Minibinder designs against a Moraxella bovoculi single-stranded DNA-binding protein

The target is the single-stranded DNA-binding protein of Moraxella bovoculi, or possibly one domain of it.

Target sequence: MINSIILVGRLGQDPELYSFKNGSFITKFSVATSRYWNDRYTGARIQETEWHHIVANHILAKIAFQDFKKGDLVYIEGSLHYKKYRNQQNVEMYYTEIQAKQIYSL

The site lies mostly on β-strands and mixes aliphatic, aromatic and charged side chains. The binder has 74 residues, with three helices followed by a strand and a tail.

Starting binder: SADERKARKVIRQFKRLLAKVKSPAMKYLIRFLIRALRKRPEKAGIFLIIWKRLRELAGKDVQIIVTKDPDDHQ

The predicted pose of the binder on its target:
Amino acid sequence: MINSIILVGRLGQDPELYSFKNGSFITKFSVATSRYWNDRYTGARIQETEWHHIVANHILAKIAFQDFKKGDLVYIEGSLHYKKYRNQQNVEMYYTEIQAKQIYSL
Amino acid sequence: SADERKARKVIRQFKRLLAKVKSPAMKYLIRFLIRALRKRPEKAGIFLIIWKRLRELAGKDVQIIVTKDPDDHQ
């Protein structure tokens, strides 16, 4: 069974560090990817930007928090995960994240 | 310079890998990385590490997600 994701894109903001009671911590950041095309009917240039939520833990959390900043071009290798939480109205909500295994600033 | 010489060596490795892979997504990723390395030859060491990762993945049946969609319908 295989779950492997590779992204190359730019950080939208500086990474954020989150600490937990047991002394562990994670770093979260978003990576933008963009694609372009011309609308076949109007000729207009269209750009679509997608945001990917990245979570780093252990040593990678420290590296990301210390070394990554807004606008950096980064290479991310990780796994795709589907998460859920309950919002303030007690409704089950779903989101995706990529748990980083390798990160590099390009 | 020494950085440019090292970057050219790593680009040759990426070009060899590009010739071996079949996946359009992997080809797109490798081409992107070659362009990025030409802009930042001082980063050749990092790109060599990435090349080793991609060589390992190219020897396996895995799904790859890249930064740009190769499906340009124009």

Binder helix 2 rests against target I6 and V8, helix 3 covers target Y75, E77, Y104 and L106, and the binder strand lies beside target I5 and L7. All structures and outcomes here come from computation, and none has been measured.

Substitutions always refer to the binder. Each design is built from and compared with the incumbent, the best so far, initially the starting binder.

1. F47->I changes the helix 3 residue lying against target L106, while D69->Y and D72->W alter tail residues without steady target contacts. The design ranks far worse. It has no reliable modelled placement, so new contacts cannot be read. Isoleucine may cover L106 less well than a phenyl ring, though the tail substitutions could also matter.

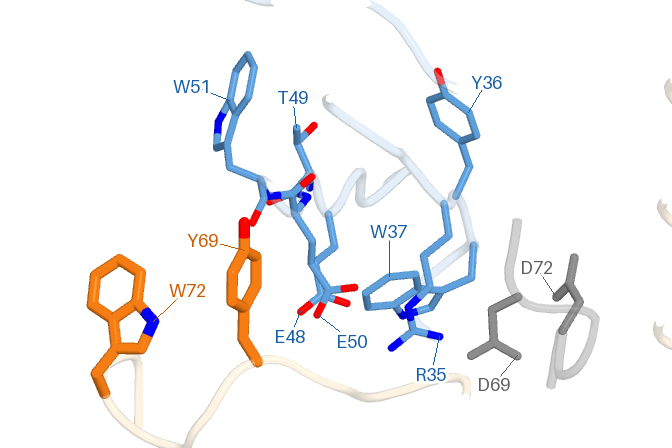
D69->Y and D72->W, overlaid on the incumbent's pose near target R35, Y36 and W37, with old side chains gray, new ones orange and target residues blue. Dashes in these pictures mark polar contacts in a single prediction; the discussion ignores those that don't recur across predictions.

2. In helix 3, I46->Q replaces a contact with target Y104, R53->L the salt-bridge partner of target E77, and L54->T a residue grazing target I6 and Y75. These substitutions are predicted to destabilize the complex, and the binder's position becomes uncertain. Leucine cannot pair with a carboxylate, and the other two add polarity near hydrophobic surface; any could contribute.

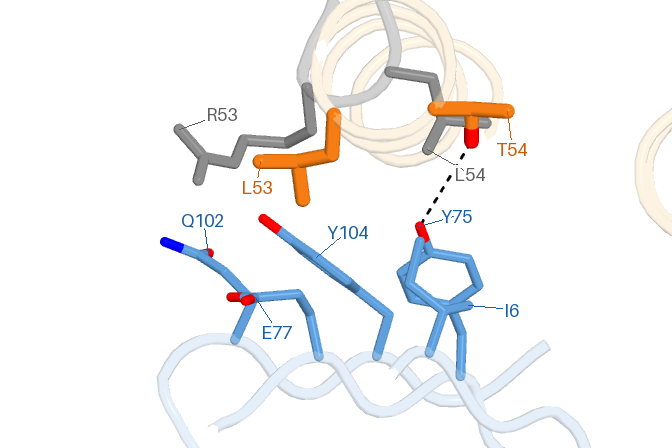
R53->L and L54->T with target I6, Y75 and E77.

3. K43->H alters a loop residue that hydrogen-bonds to the backbone of target S105 and touches L106. With it come L54->V, at the interface margin, and D71->A, which lacks a steady partner. The result ranks far worse, with no dependable pose. Histidine may be too short to reach S105, although its effect is not isolated.

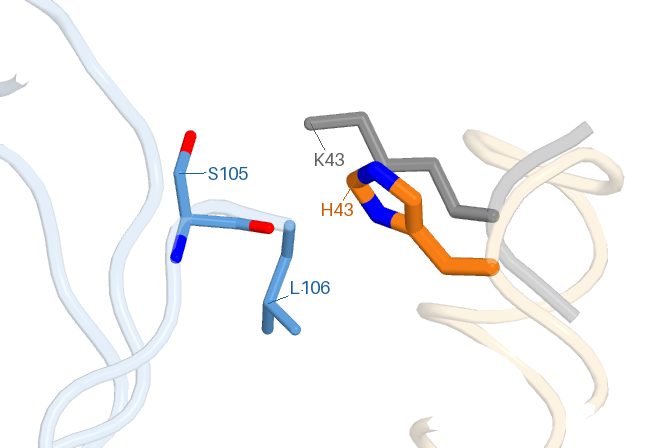
K43->H, overlaid on the incumbent's pose, with target S105 and L106.

4. K43->Y changes the same S105 contact, I65->Q replaces a strand residue against target I5 and L7, and H73->E alters a tail position without steady contacts. A large destabilization is predicted, and no clear arrangement emerges. Losing lysine's flexible amine or putting an amide against aliphatic side chains could each be costly.

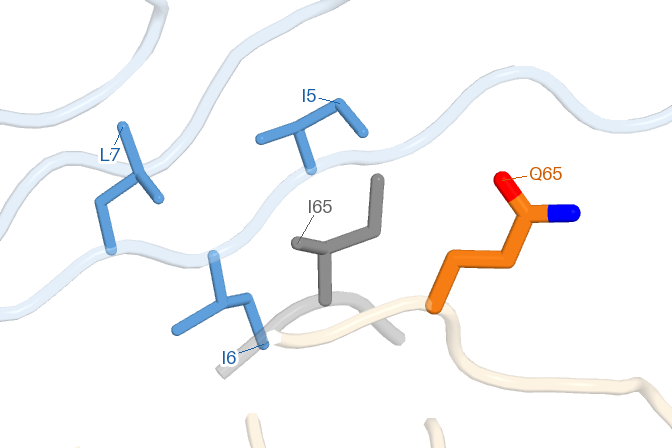
I65->Q with target I5, I6 and L7.

5. W51->Y and R55->K change helix 3 residues with no steady hold on the target. The ranking is about the same, and the incumbent stays. The pose shifts, but neither new residue engages the target, consistent with conservative changes outside the interface.

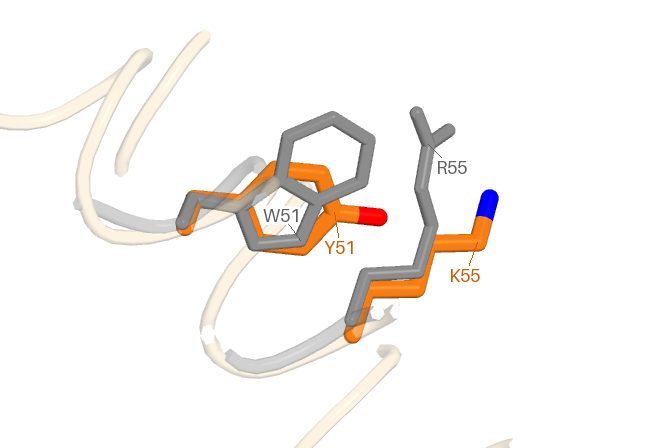
W51->Y and R55->K, with no target residue close enough to draw.

6. F32->S replaces the helix 2 ring against target V8, and I46->F changes the contact with target Y104. This pair ranks far worse and cannot be placed with confidence. Serine may leave V8 uncovered, or phenylalanine may crowd Y104.

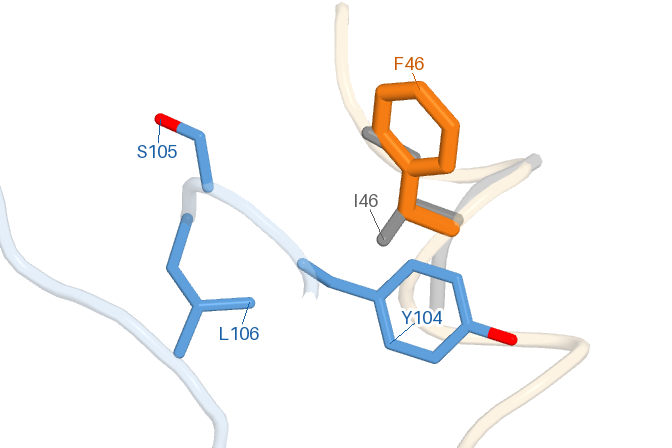
I46->F with target Y104, S105 and L106.

7. F32->Y and F47->Y add hydroxyls to the rings contacting target V8 and L106, alongside L54->I at the margin. The complex is predicted to be greatly destabilized, with no trustworthy pose. Burying a hydroxyl without a partner is a plausible cost, though β-branched isoleucine might also disturb the helix.

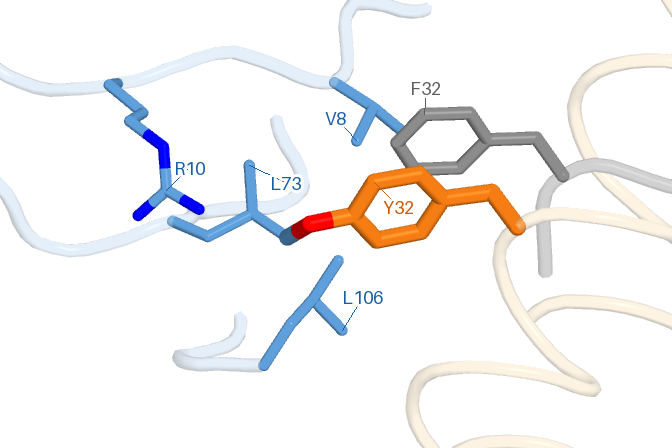
F32->Y with target V8, R10, L73 and L106.

8. F47->H changes the L106 contact, and I50->K replaces the helix 3 residue against target Y75 and Y104. The design ranks far worse, and its placement is unresolved. Both substitutions bring polar groups into a hydrophobic patch, where shedding water is probably expensive.

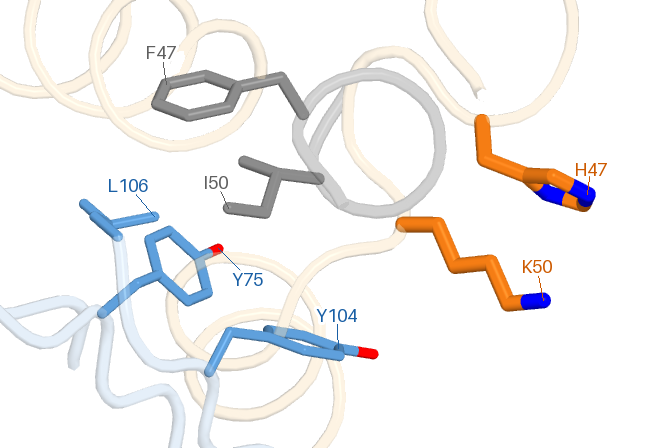
I50->K and F47->H, overlaid on the incumbent's pose, with target Y75, Y104 and L106.

9. In the strand, I64->M changes a residue skimming target I6, and I65->W one against target I5 and L7; D69->Y is added in the tail. Predicted stability is essentially unchanged, so none is kept. M64 now contacts I6 more fully, W65 keeps I5 and L7 and reaches target H52, and Y69 brushes target Y36. Position 65 seems to have room for a large hydrophobe. Tolerance of Y69 also points toward F47->I or D72->W as the problem in design 1.

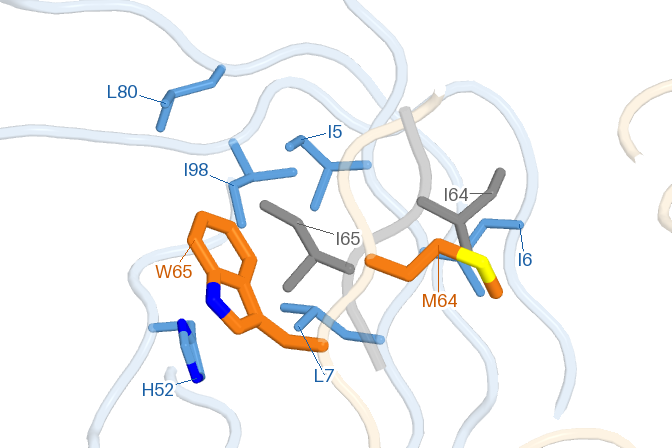
I65->W and I64->M with target I5, I6, L7 and H52.

10. A2->P and R16->E alter helix 1 residues that have no steady target contacts. The design ranks better and becomes the incumbent. Neither new residue engages the target, but binder L57 now meets target I6, and binder Q63 and I65 gain backbone hydrogen bonds with target S4 and V8, extending the target's sheet. The effect appears indirect: proline can suit a helix's first turn, and glutamate offsets some of this helix's positive charge.

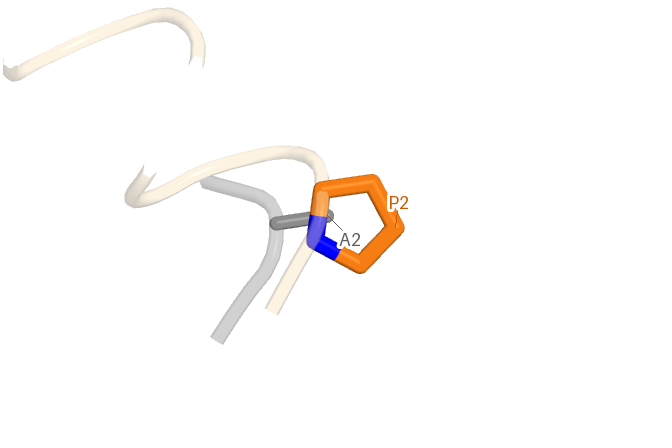
A2->P, with no target residue close enough to draw.

11. Q13->K in helix 1 joins R55->K in helix 3, both at positions without steady contacts. Together they are predicted to destabilize the complex. The lysines make no steady contacts either, yet the pose shifts. Binder I65 gains target I5 but loses its backbone bond to V8, and binder Q63 loses those to target S4 and I6. Weaker strand pairing may account for the drop, though the contacts do not explain what triggers it.

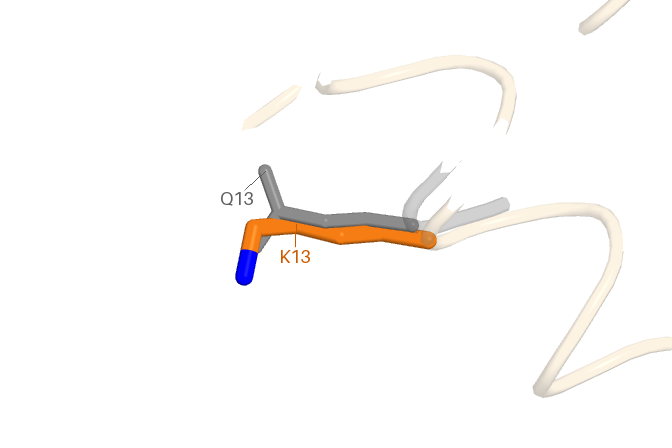
Q13->K, with no target residue close enough to draw.

12. R53->Y replaces the salt bridge to target E77, V62->T a loop contact with target S4, and V66->L a strand contact with target V8. The combination ranks far worse. In a shifted pose, Y53 hydrogen-bonds to E77, T62 meets target I2, and L66 has no steady contact. Binder L57 leaves target I6, and Q63 loses its backbone bonds. A neutral hydrogen bond may be a poor replacement for the charge pair, and leucine favors strands less than valine does.

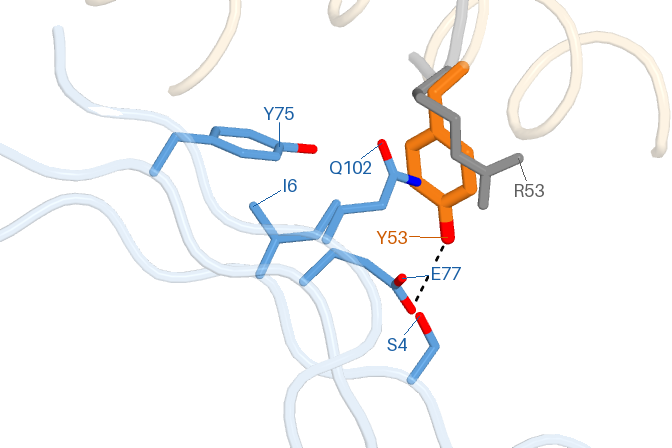
R53->Y with target Y75, E77 and Q102.

13. In the tail, P70->M replaces a contact with target Y36, and H73->D a glancing one with target R45. The prediction is a less stable complex. Neither replacement holds a contact, and binder V66 loses target V8. Proline's rigid ring may help keep the tail and neighboring strand in place.

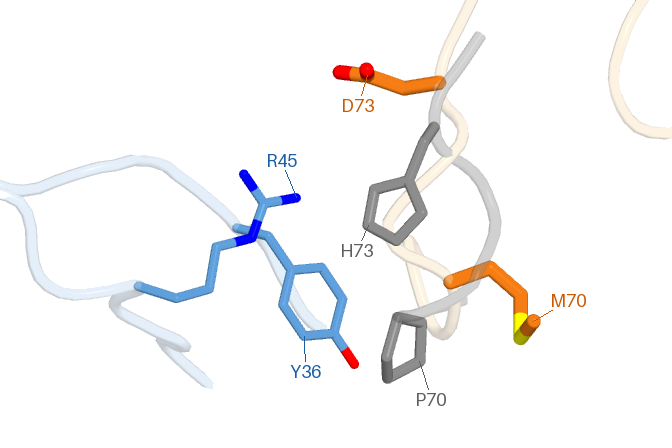
P70->M and H73->D with target Y36 and R45.

14. L48->G alters a helix 3 position without steady contacts. Q63->L changes a strand residue that touches target I5 and pairs with the S4 and I6 backbone, and K68->D a tail residue that touches target Y36 and pairs with the S34 backbone. This design ranks far better and takes over as incumbent. G48 stays out of contact, and L63 keeps the same partners. D68 retains the S34 bond, nestles against S34, R35 and Y36, and adds a hydrogen bond to the Y36 backbone. Aspartate plausibly suits the positive R35 better than lysine, and leucine the nonpolar I5, but their shares cannot be separated.

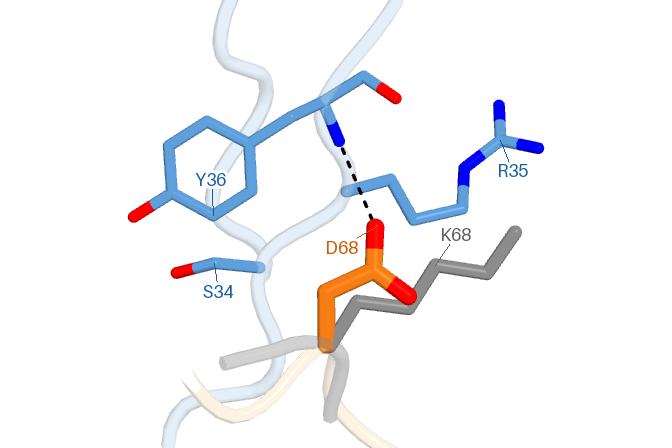
K68->D with target S34, R35 and Y36.

15. L54->V changes the slight contact with target I6 and Y75, L63->I the strand residue against target I5, and D69->Y a tail position without a steady partner. The design ranks level with the incumbent, which stays. V54 meets Y75, I63 preserves its contacts, Y69 finds none, and binder L57 gains target E77. Similar aliphatic residues seem interchangeable here, which makes L54->V a less likely cause of design 3's result.

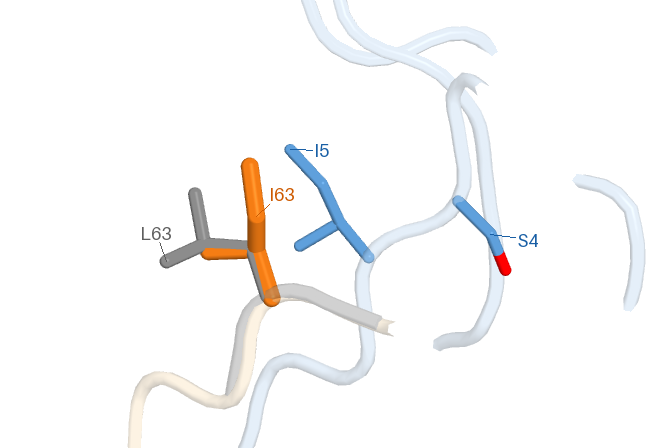
L63->I with target S4 and I5.

16. L57->M changes the helix 3 contact with target I6, and V66->K the strand contact with target V8. They are predicted to destabilize the complex greatly. M57 keeps I6 and adds E77, while K66 holds no contact. As the pose shifts, binder R53 gains target Q102 and Y104, but binder K43 loses a hydrogen bond to S105 and V62 leaves S4 and I5. Both replacements of V66 lose V8, suggesting a need for its compact, branched shape.

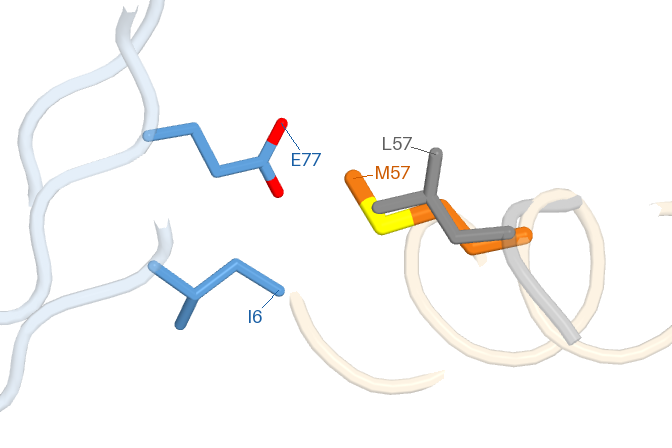
L57->M with target I6 and E77.

17. F47->R, R53->L and L57->D replace helix 3 contacts with target L106, E77 and I6, respectively. The design ranks far worse and has no credible pose. The likely reason is mismatched chemistry: charges replace two hydrophobic contacts, and a hydrocarbon replaces the salt bridge.

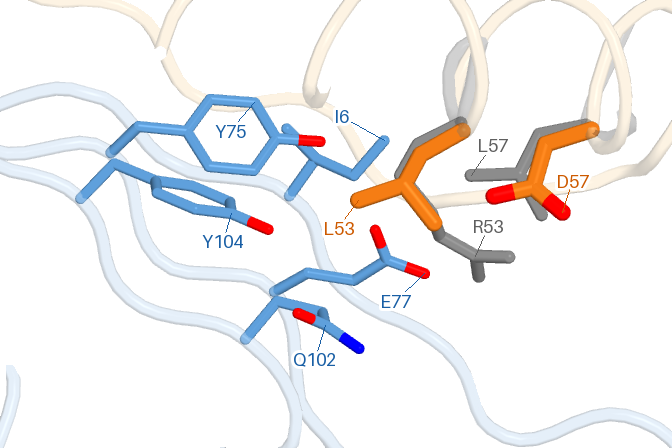
R53->L and L57->D with target I6, Y75 and E77.

Design 14 is the best overall, carrying A2->P, R16->E, L48->G, Q63->L and K68->D. It ranks far better than the start, with a confidently predicted interface.

Final binder: SPDERKARKVIRQFKELLAKVKSPAMKYLIRFLIRALRKRPEKAGIFGIIWKRLRELAGKDVLIIVTDDPDDHQ

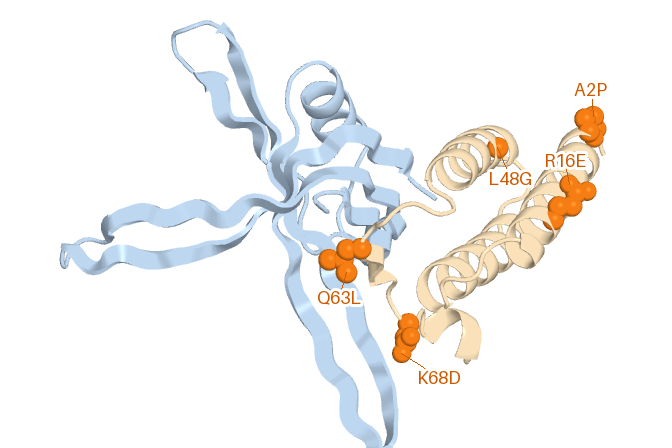
The final complex, with the target pale blue, the binder pale orange and substituted side chains as orange spheres.

For this target, the predictions favor a binder that extends its sheet and covers the adjoining hydrophobic surface. Binder positions 63, 65 and 67 pair with the backbone of target S4, I6 and V8. Leucine or isoleucine suits 63, a hydrophobe suits 65, and valine suits 66. The helices supply L29 and L57 against target I6, F32 against V8 and L73, F47 against L106, and isoleucines 46, 49 and 50 around Y104, with I50 also meeting Y75.

Around this patch, the favored design places K43 at target S105, R53 at E77, D68 along S34 to Y36, and D71 in a salt bridge with R10. The predictions argue against polar or charged residues in the hydrophobic patch, replacing either phenylalanine, removing K43, R53 or P70, and loosening the strand pairing. Because substitutions come in groups, these preferences for individual positions remain inferences.